Mutations in a minibinder against a GspH domain

The target is a general secretion pathway GspH domain-containing protein, with the sequence: MGGMQLRSSGKEIANQLRMVRAQAIARGEAQRFVIEPQQHRWQGADGKAGDVSARLQLAFEGAAQLATAPGQGVIEFHPDGGSSGGRIRLQQGSAEWRIDVGWLTGEIRSGPWRGEP

The starting design is a 66-residue minibinder: MTAKEFLERILELIEEEGGDLSDERIKELIRELMEREGLVFPGMSEKEIEEHVEAALEVVKELMAQ

The predicted pose of the binder on its target:
Amino acid sequence: MGGMQLRSSGKEIANQLRMVRAQAIARGEAQRFVIEPQQHRWQGADGKAGDVSARLQLAFEGAAQLATAPGQGVIEFHPDGGSSGGRIRLQQGSAEWRIDVGWLTGEIRSGPWRGEP
Amino acid sequence: MTAKEFLERILELIEEEGGDLSDERIKELIRELMEREGLVFPGMSEKEIEEHVEAALEVVKELMAQ
Repeated sequence: MGGMQLRSSGKEIANQLRMVRAQAIARGEAQRFVIEPQQHRWQGADGKAGDVSARLQLAFEGAAQLATAPGQGVIEFHPDGGSSGGRIRLQQGSAEWRIDVGWLTGEIRSGPWRGEP
Repeated sequence: MTAKEFLERILELIEEEGGDLSDERIKELIRELMEREGLVFPGMSEKEIEEHVEAALEVVKELMAQ
């Protein structure tokens, strides 16, 4: 595992994803989490925005058709609890923190990645 | 597409094919729809894809049993 910045940033992003999901359910409307890996920024629940240390590498994989700008990653949560799905990776050196969002249930799994299948 | 819309679409496709499809055929439909709707991305392994397909199959089968 890398430094405490990796863990704390990973946990913060996962928490924001959980809050966006909860808002989609509570409001009966789709809600979006947005991350901009090259700008080290994210936007979560209720217009909250945050920065990630420039020392961390960020990457996003998911539904590209939801992006409104190049390089933007979007995870959309729906009132039924599901999502558009996606993966956010935070890296520092050889350490990686991975956040997976399931499309069927909107489950958010967050933790260190050890490279094993 | 929401998870509900996805599952409803799979049920419609099953009915269009006569309603008595094998688990393997239903999994093919699920994977094809996942790919069409952008729910599969390049970093997702075949094992991970299969896990999502199996989870959706279980829900589809539960809905069909009702």

The site combines target loop residues H78, D80, W103 and L104 with strand residues E61, G86 and R87. The start of the binder's first helix meets target D80 and L104, side chains from all three helices surround target W103, and the loop before the third helix lies on the strands. All structures and outcomes described here are computational predictions, not measurements. Each step mutates the baseline, the best design so far, and is compared with it.

The first step is L13R/G43S. L13, in the first helix, has no stable target contact, while loop residue G43 hydrogen-bonds through its backbone to target E61 and R87. The variant ranks higher and becomes the baseline. S43 keeps those bonds and adds side-chain bonds to the same residues. Since R13 stays clear of the target, the serine is the likelier contributor, though it is not tested alone.

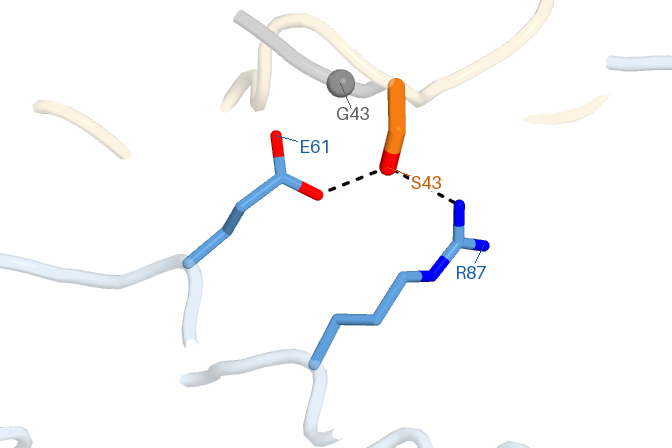
G43S beside target E61 and R87, with the old side chain in gray, the new in orange and target residues in blue. Throughout, dashed lines are the polar contacts of just the one model drawn; the text counts only contacts that most of the models share.

Next comes L7H/F41Y. L7, in the first helix, grazes target L104, and loop residue F41 rests on target E61, G62, G86 and R87. This design is expected to be a much weaker binder. Y41 adds a hydrogen bond to the backbone of target G86 and H7 still grazes L104, but binder A56 leaves target W103. Either new polar group may be poorly accommodated.

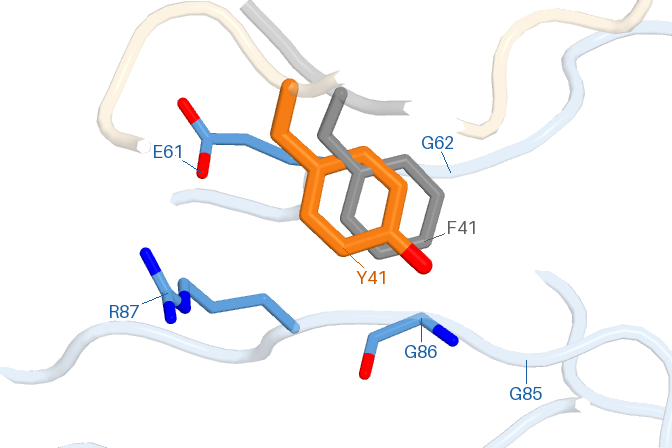
F41Y with target E61, G62, G85, G86 and R87.

H52Q changes a third-helix residue that only brushes target W103. The result ranks higher, and Q52 is carried forward. The glutamine hydrogen-bonds to W103, suggesting that its flexible amide reaches the tryptophan better than the histidine ring does.

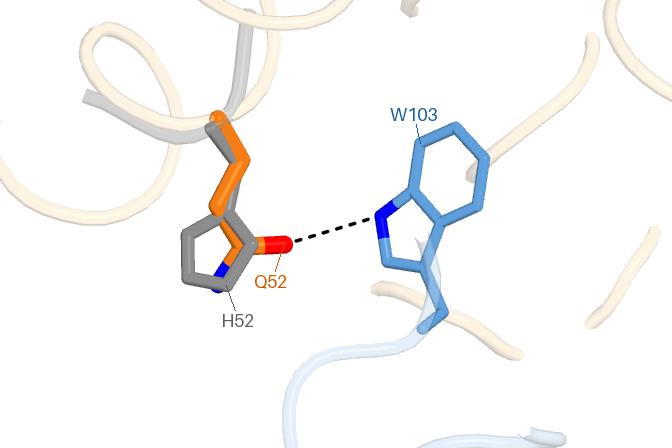
H52Q with target W103.

In F6H/L39M/A55N, first-helix F6 and loop residue L39 both lie against target W103, and third-helix A55 skims target L104. The combination ranks lower. H6 packs against W103 and hydrogen-bonds to it, M39 extends to target A63 and G85, and N55 lightly meets target T105 and E107, but binder Q52 loses its hydrogen bond. A more polar surround may suit the tryptophan less well.

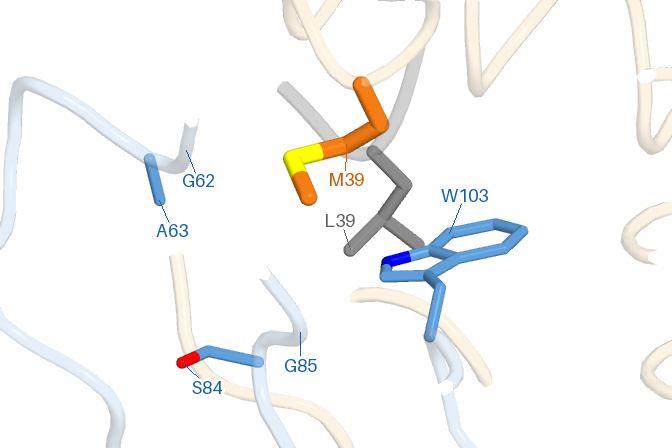
L39M with target G62, A63, S84, G85 and W103.

A3L/Q52L replaces the first-helix alanine that sits on target L104 and the glutamine bonded to target W103. A far weaker binder is expected. L3 touches both target residues, whereas L52 only grazes them and cannot form the hydrogen bond. Binder K4 also loses its backbone bond to target D80, and L7 its packing on L104, as though the larger residue 3 displaces the helix.

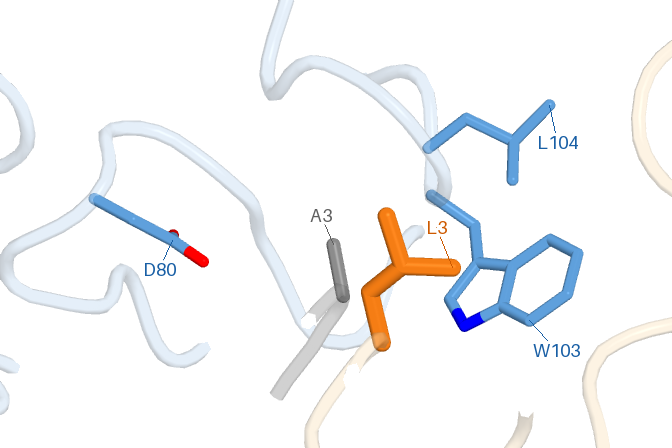
A3L with target D80, W103 and L104.

T2N/S43G alters T2, which lies on target H78 just before the first helix, and the serine bonded to target E61 and R87. It ranks below the baseline. N2 still meets H78, but G43 offers only backbone bonds, and binder L7 slips off target L104. This fits a useful role for the serine hydroxyl, although T2N may share the cost.

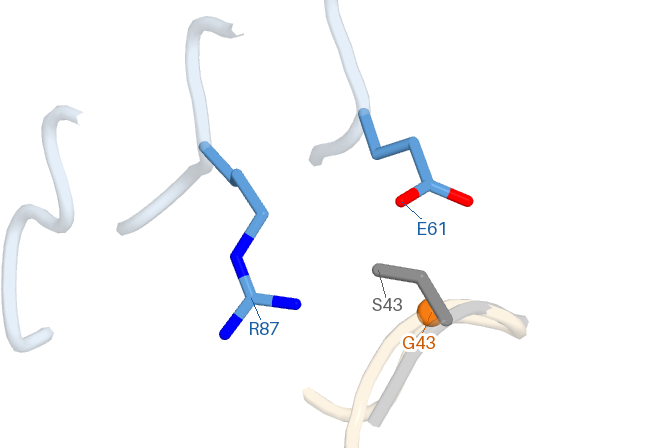
S43G with target E61 and R87.

L39I swaps the loop leucine on target W103 for its isomer. The design ranks far lower. I39 still reaches W103, yet binder L7 loses target L104 and F41 loses target G62. Isoleucine branches closer to the backbone, which may shift the loop and the binder's seating with it.

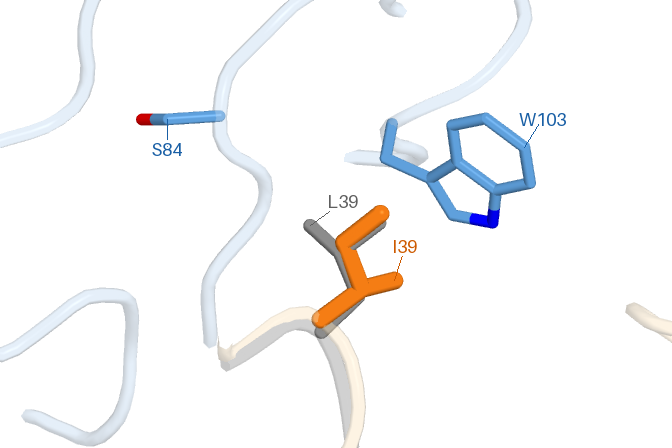
L39I with target S84 and W103.

A3L is then made alone, again replacing the alanine on target L104. It is expected to be a much weaker binder. L3 gains target W103, but once more binder K4 parts from target D80 and L7 from L104. Residue 3 thus suffices for these losses, probably because the helix needs a small side chain to approach closely.

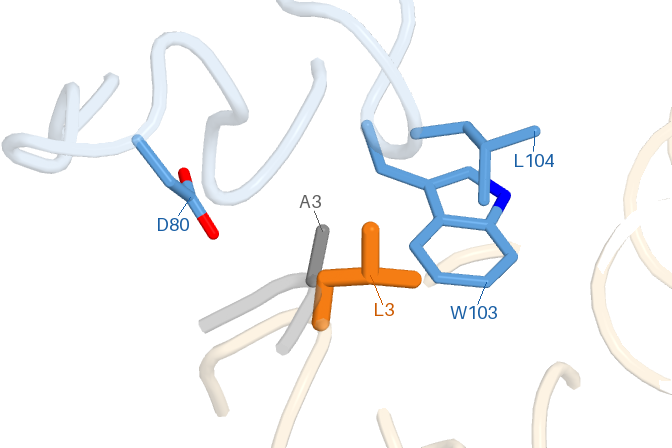
A3L with target D80, W103 and L104.

M44G/E48N involves loop residue M44, which brushes target R87, and third-helix E48, which forms a salt bridge with R87 while lying near the like-charged target D100. The variant ranks far lower. It cannot be placed reliably on the target, so its contacts are unknown. Removing the charge pair and loosening the loop with glycine are both plausible causes.

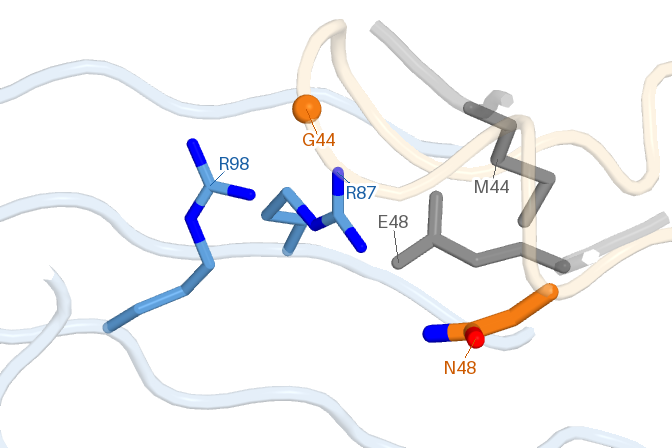
E48N and M44G with target R87 and R98, the variant laid onto the earlier design's pose.

F41L/S43N changes the ring lying across the target's strands and the serine bonded to target E61 and R87. The expectation is a much weaker binder. L41 retains target E61, G62 and G86 but not R87, and N43 merely grazes E61, without side-chain or backbone bonds. Asparagine may be too large for the space that serine occupies.

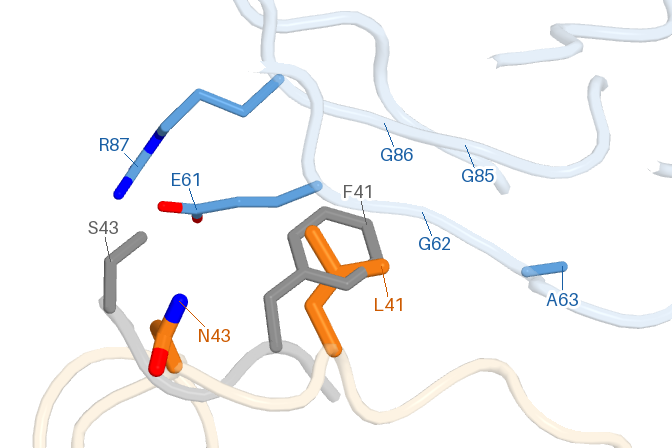
F41L and S43N with target E61, G62, A63, G85, G86 and R87.

S43G/A55R pairs removal of that serine with a change to the alanine skimming target L104. The ranking is essentially unchanged, and the baseline stays. G43 keeps only backbone bonds and binder F41 leaves target G62, while R55 forms a salt bridge with target E107. The new charge pair may offset the missing hydroxyl.

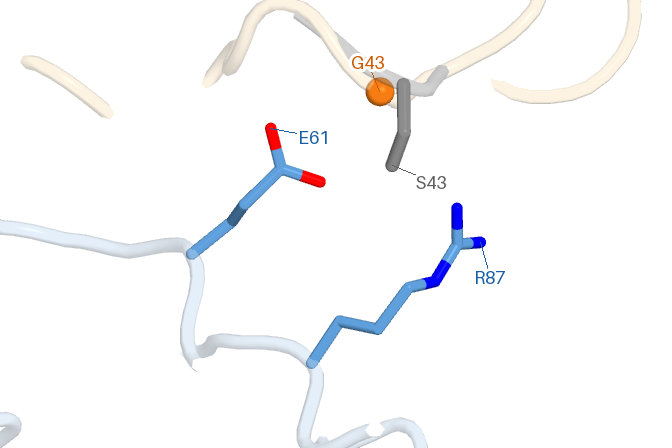
S43G with target E61 and R87.

In M1H/L7I/L39I, the N-terminal M1 brushes target H78, L7 sits on target L104, and L39 on target W103. This variant ranks far lower. Each new residue keeps its predecessor's partner, and only binder F41's contact with target G62 disappears. The contacts explain little, but L39I alone carries a similarly large penalty and could account for this one.

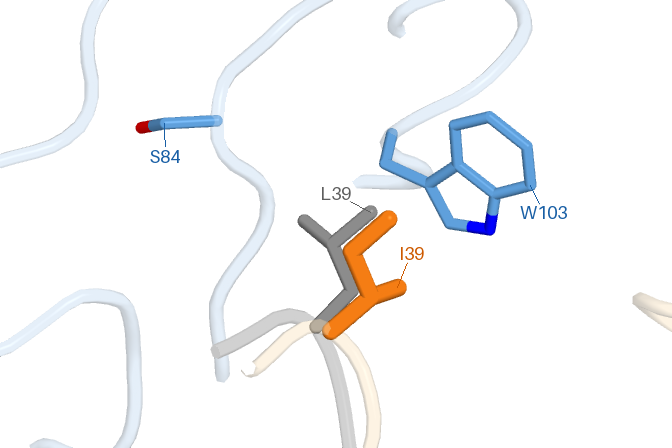
L39I with target S84 and W103.

F41H/P42H mutates the loop phenylalanine on the target's strands and the adjacent proline, which lightly touches target E61. The design is expected to be a weaker binder. H42 packs against E61, but H41 covers only target E61 and G86, giving up G62 and R87. A polar ring may suit this surface less well, and the loop may miss the proline's rigidity.

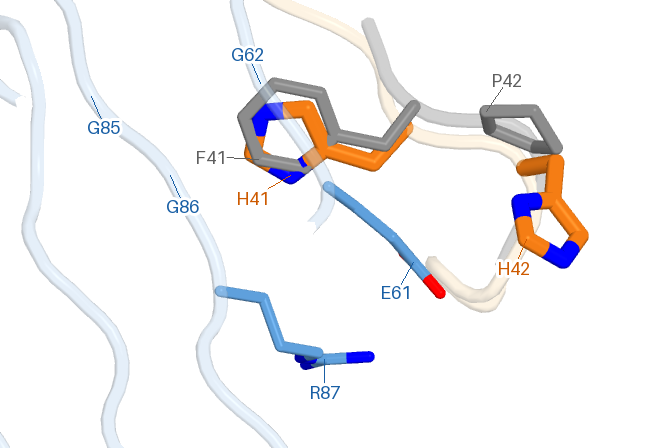
F41H and P42H with target E61, G62, G85, G86 and R87.

F6M/S22P/F41L changes F6 on target W103, loop residue S22 away from the interface, and F41 on the strands. It is expected to be a stronger binder, and all three mutations enter the baseline. M6 stays on W103, L41 covers target E61, G86 and R87, and P22 makes no lasting contact, while binder Q52 loses its hydrogen bond. The contacts do not explain the gain, though methionine may fit the tryptophan better or proline may stiffen its loop. Leucine is evidently tolerated at 41, which points to S43N in the earlier F41L/S43N result.

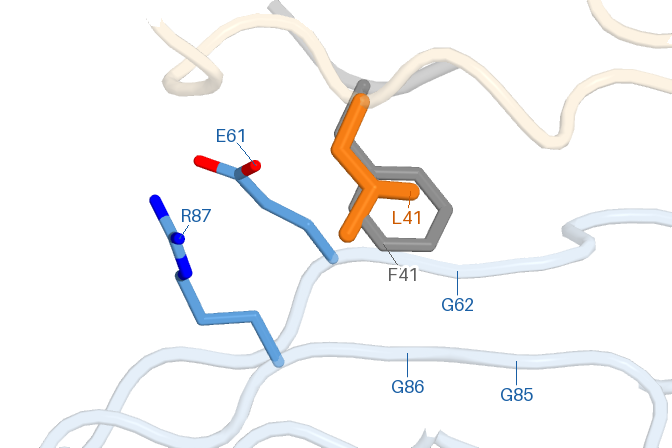
F41L with target E61, G62, G85, G86 and R87.

L7W/L41I replaces the leucine on target L104 and the leucine on target E61, G86 and R87. The variant falls far lower in the ranking. W7 reaches target W103 as well as L104, and binder Q52 regains its bond, but I41 loses G86. Binder A3 loses both its backbone bond to target D80 and its packing, suggesting that the bulky tryptophan pries the helix away.

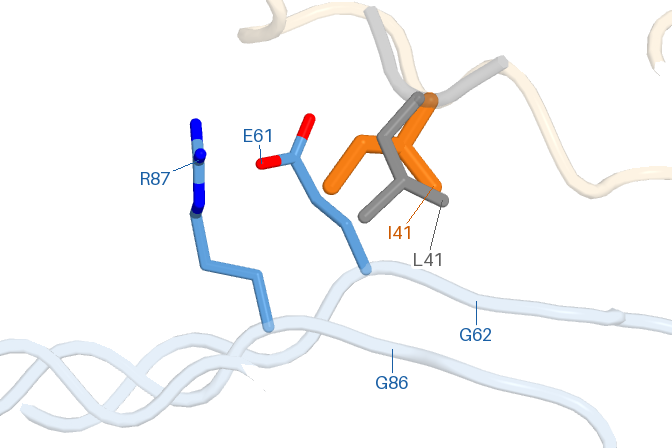
L41I with target E61, G62, G86 and R87.

M1I/M44N/E48K alters the methionines that brush target H78 and R87, respectively, and reverses the charge of the glutamate paired with R87. A much weaker binder is expected. I1 still grazes H78, N44 hydrogen-bonds to R87, and K48 forms a salt bridge with target D100 but lies near target R109. As with E48N, the R87 pairing is given up, and the new bonds apparently do not compensate. Both variants also mutate M44, so the cause remains uncertain.

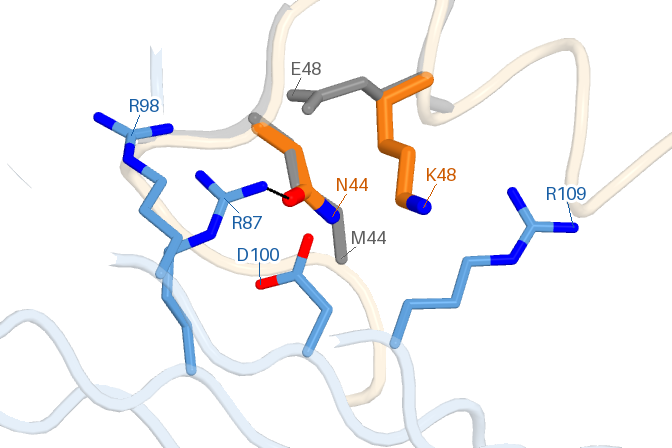
E48K and M44N with target R87, R98, D100 and R109.

The best design carries F6M/L13R/S22P/F41L/G43S/H52Q, ranks far higher than the start, and has a confidently predicted interface. Its sequence is: MTAKEMLERILERIEEEGGDLPDERIKELIRELMEREGLVLPSMSEKEIEEQVEAALEVVKELMAQ

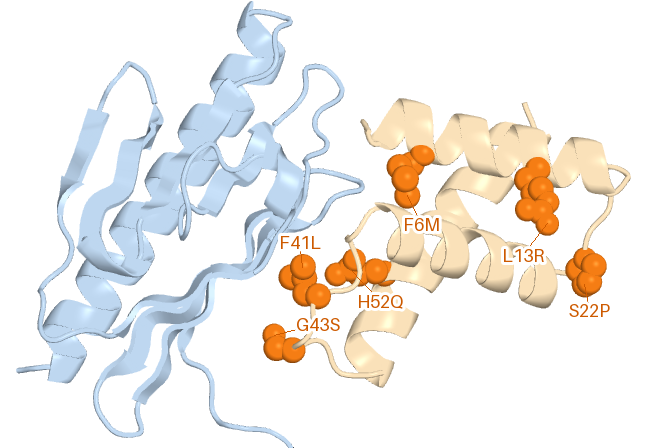
The final complex, with the target in pale blue, the binder in pale orange and side chains that differ from the start as orange spheres.

The predictions favor a binder that holds both the target's loops and its strands. At the loops, a small residue at binder position 3 appears to let the backbone of residues 3 and 4 bond to target D80, with leucine at 7 on target L104. Target W103 is best surrounded by nonpolar side chains, here binder M6, M34, L39 and A56. Glutamine is preferred to histidine at binder position 52, although its hydrogen bond is absent from the best design.

On the strands, the predictions favor leucine or phenylalanine at binder position 41, serine at 43 for bonding to target E61 and R87, and glutamate at 48 opposite R87. Leucine at 3 and isoleucine at 39 are the clearest things to avoid, since each is tested alone. Combined mutations also argue against histidine or tryptophan at 7, polar rings at 41, asparagine at 43, and replacing M44 and E48 together. Added contacts tend not to help when they come at the expense of the first helix's seating or the bonds to target R87.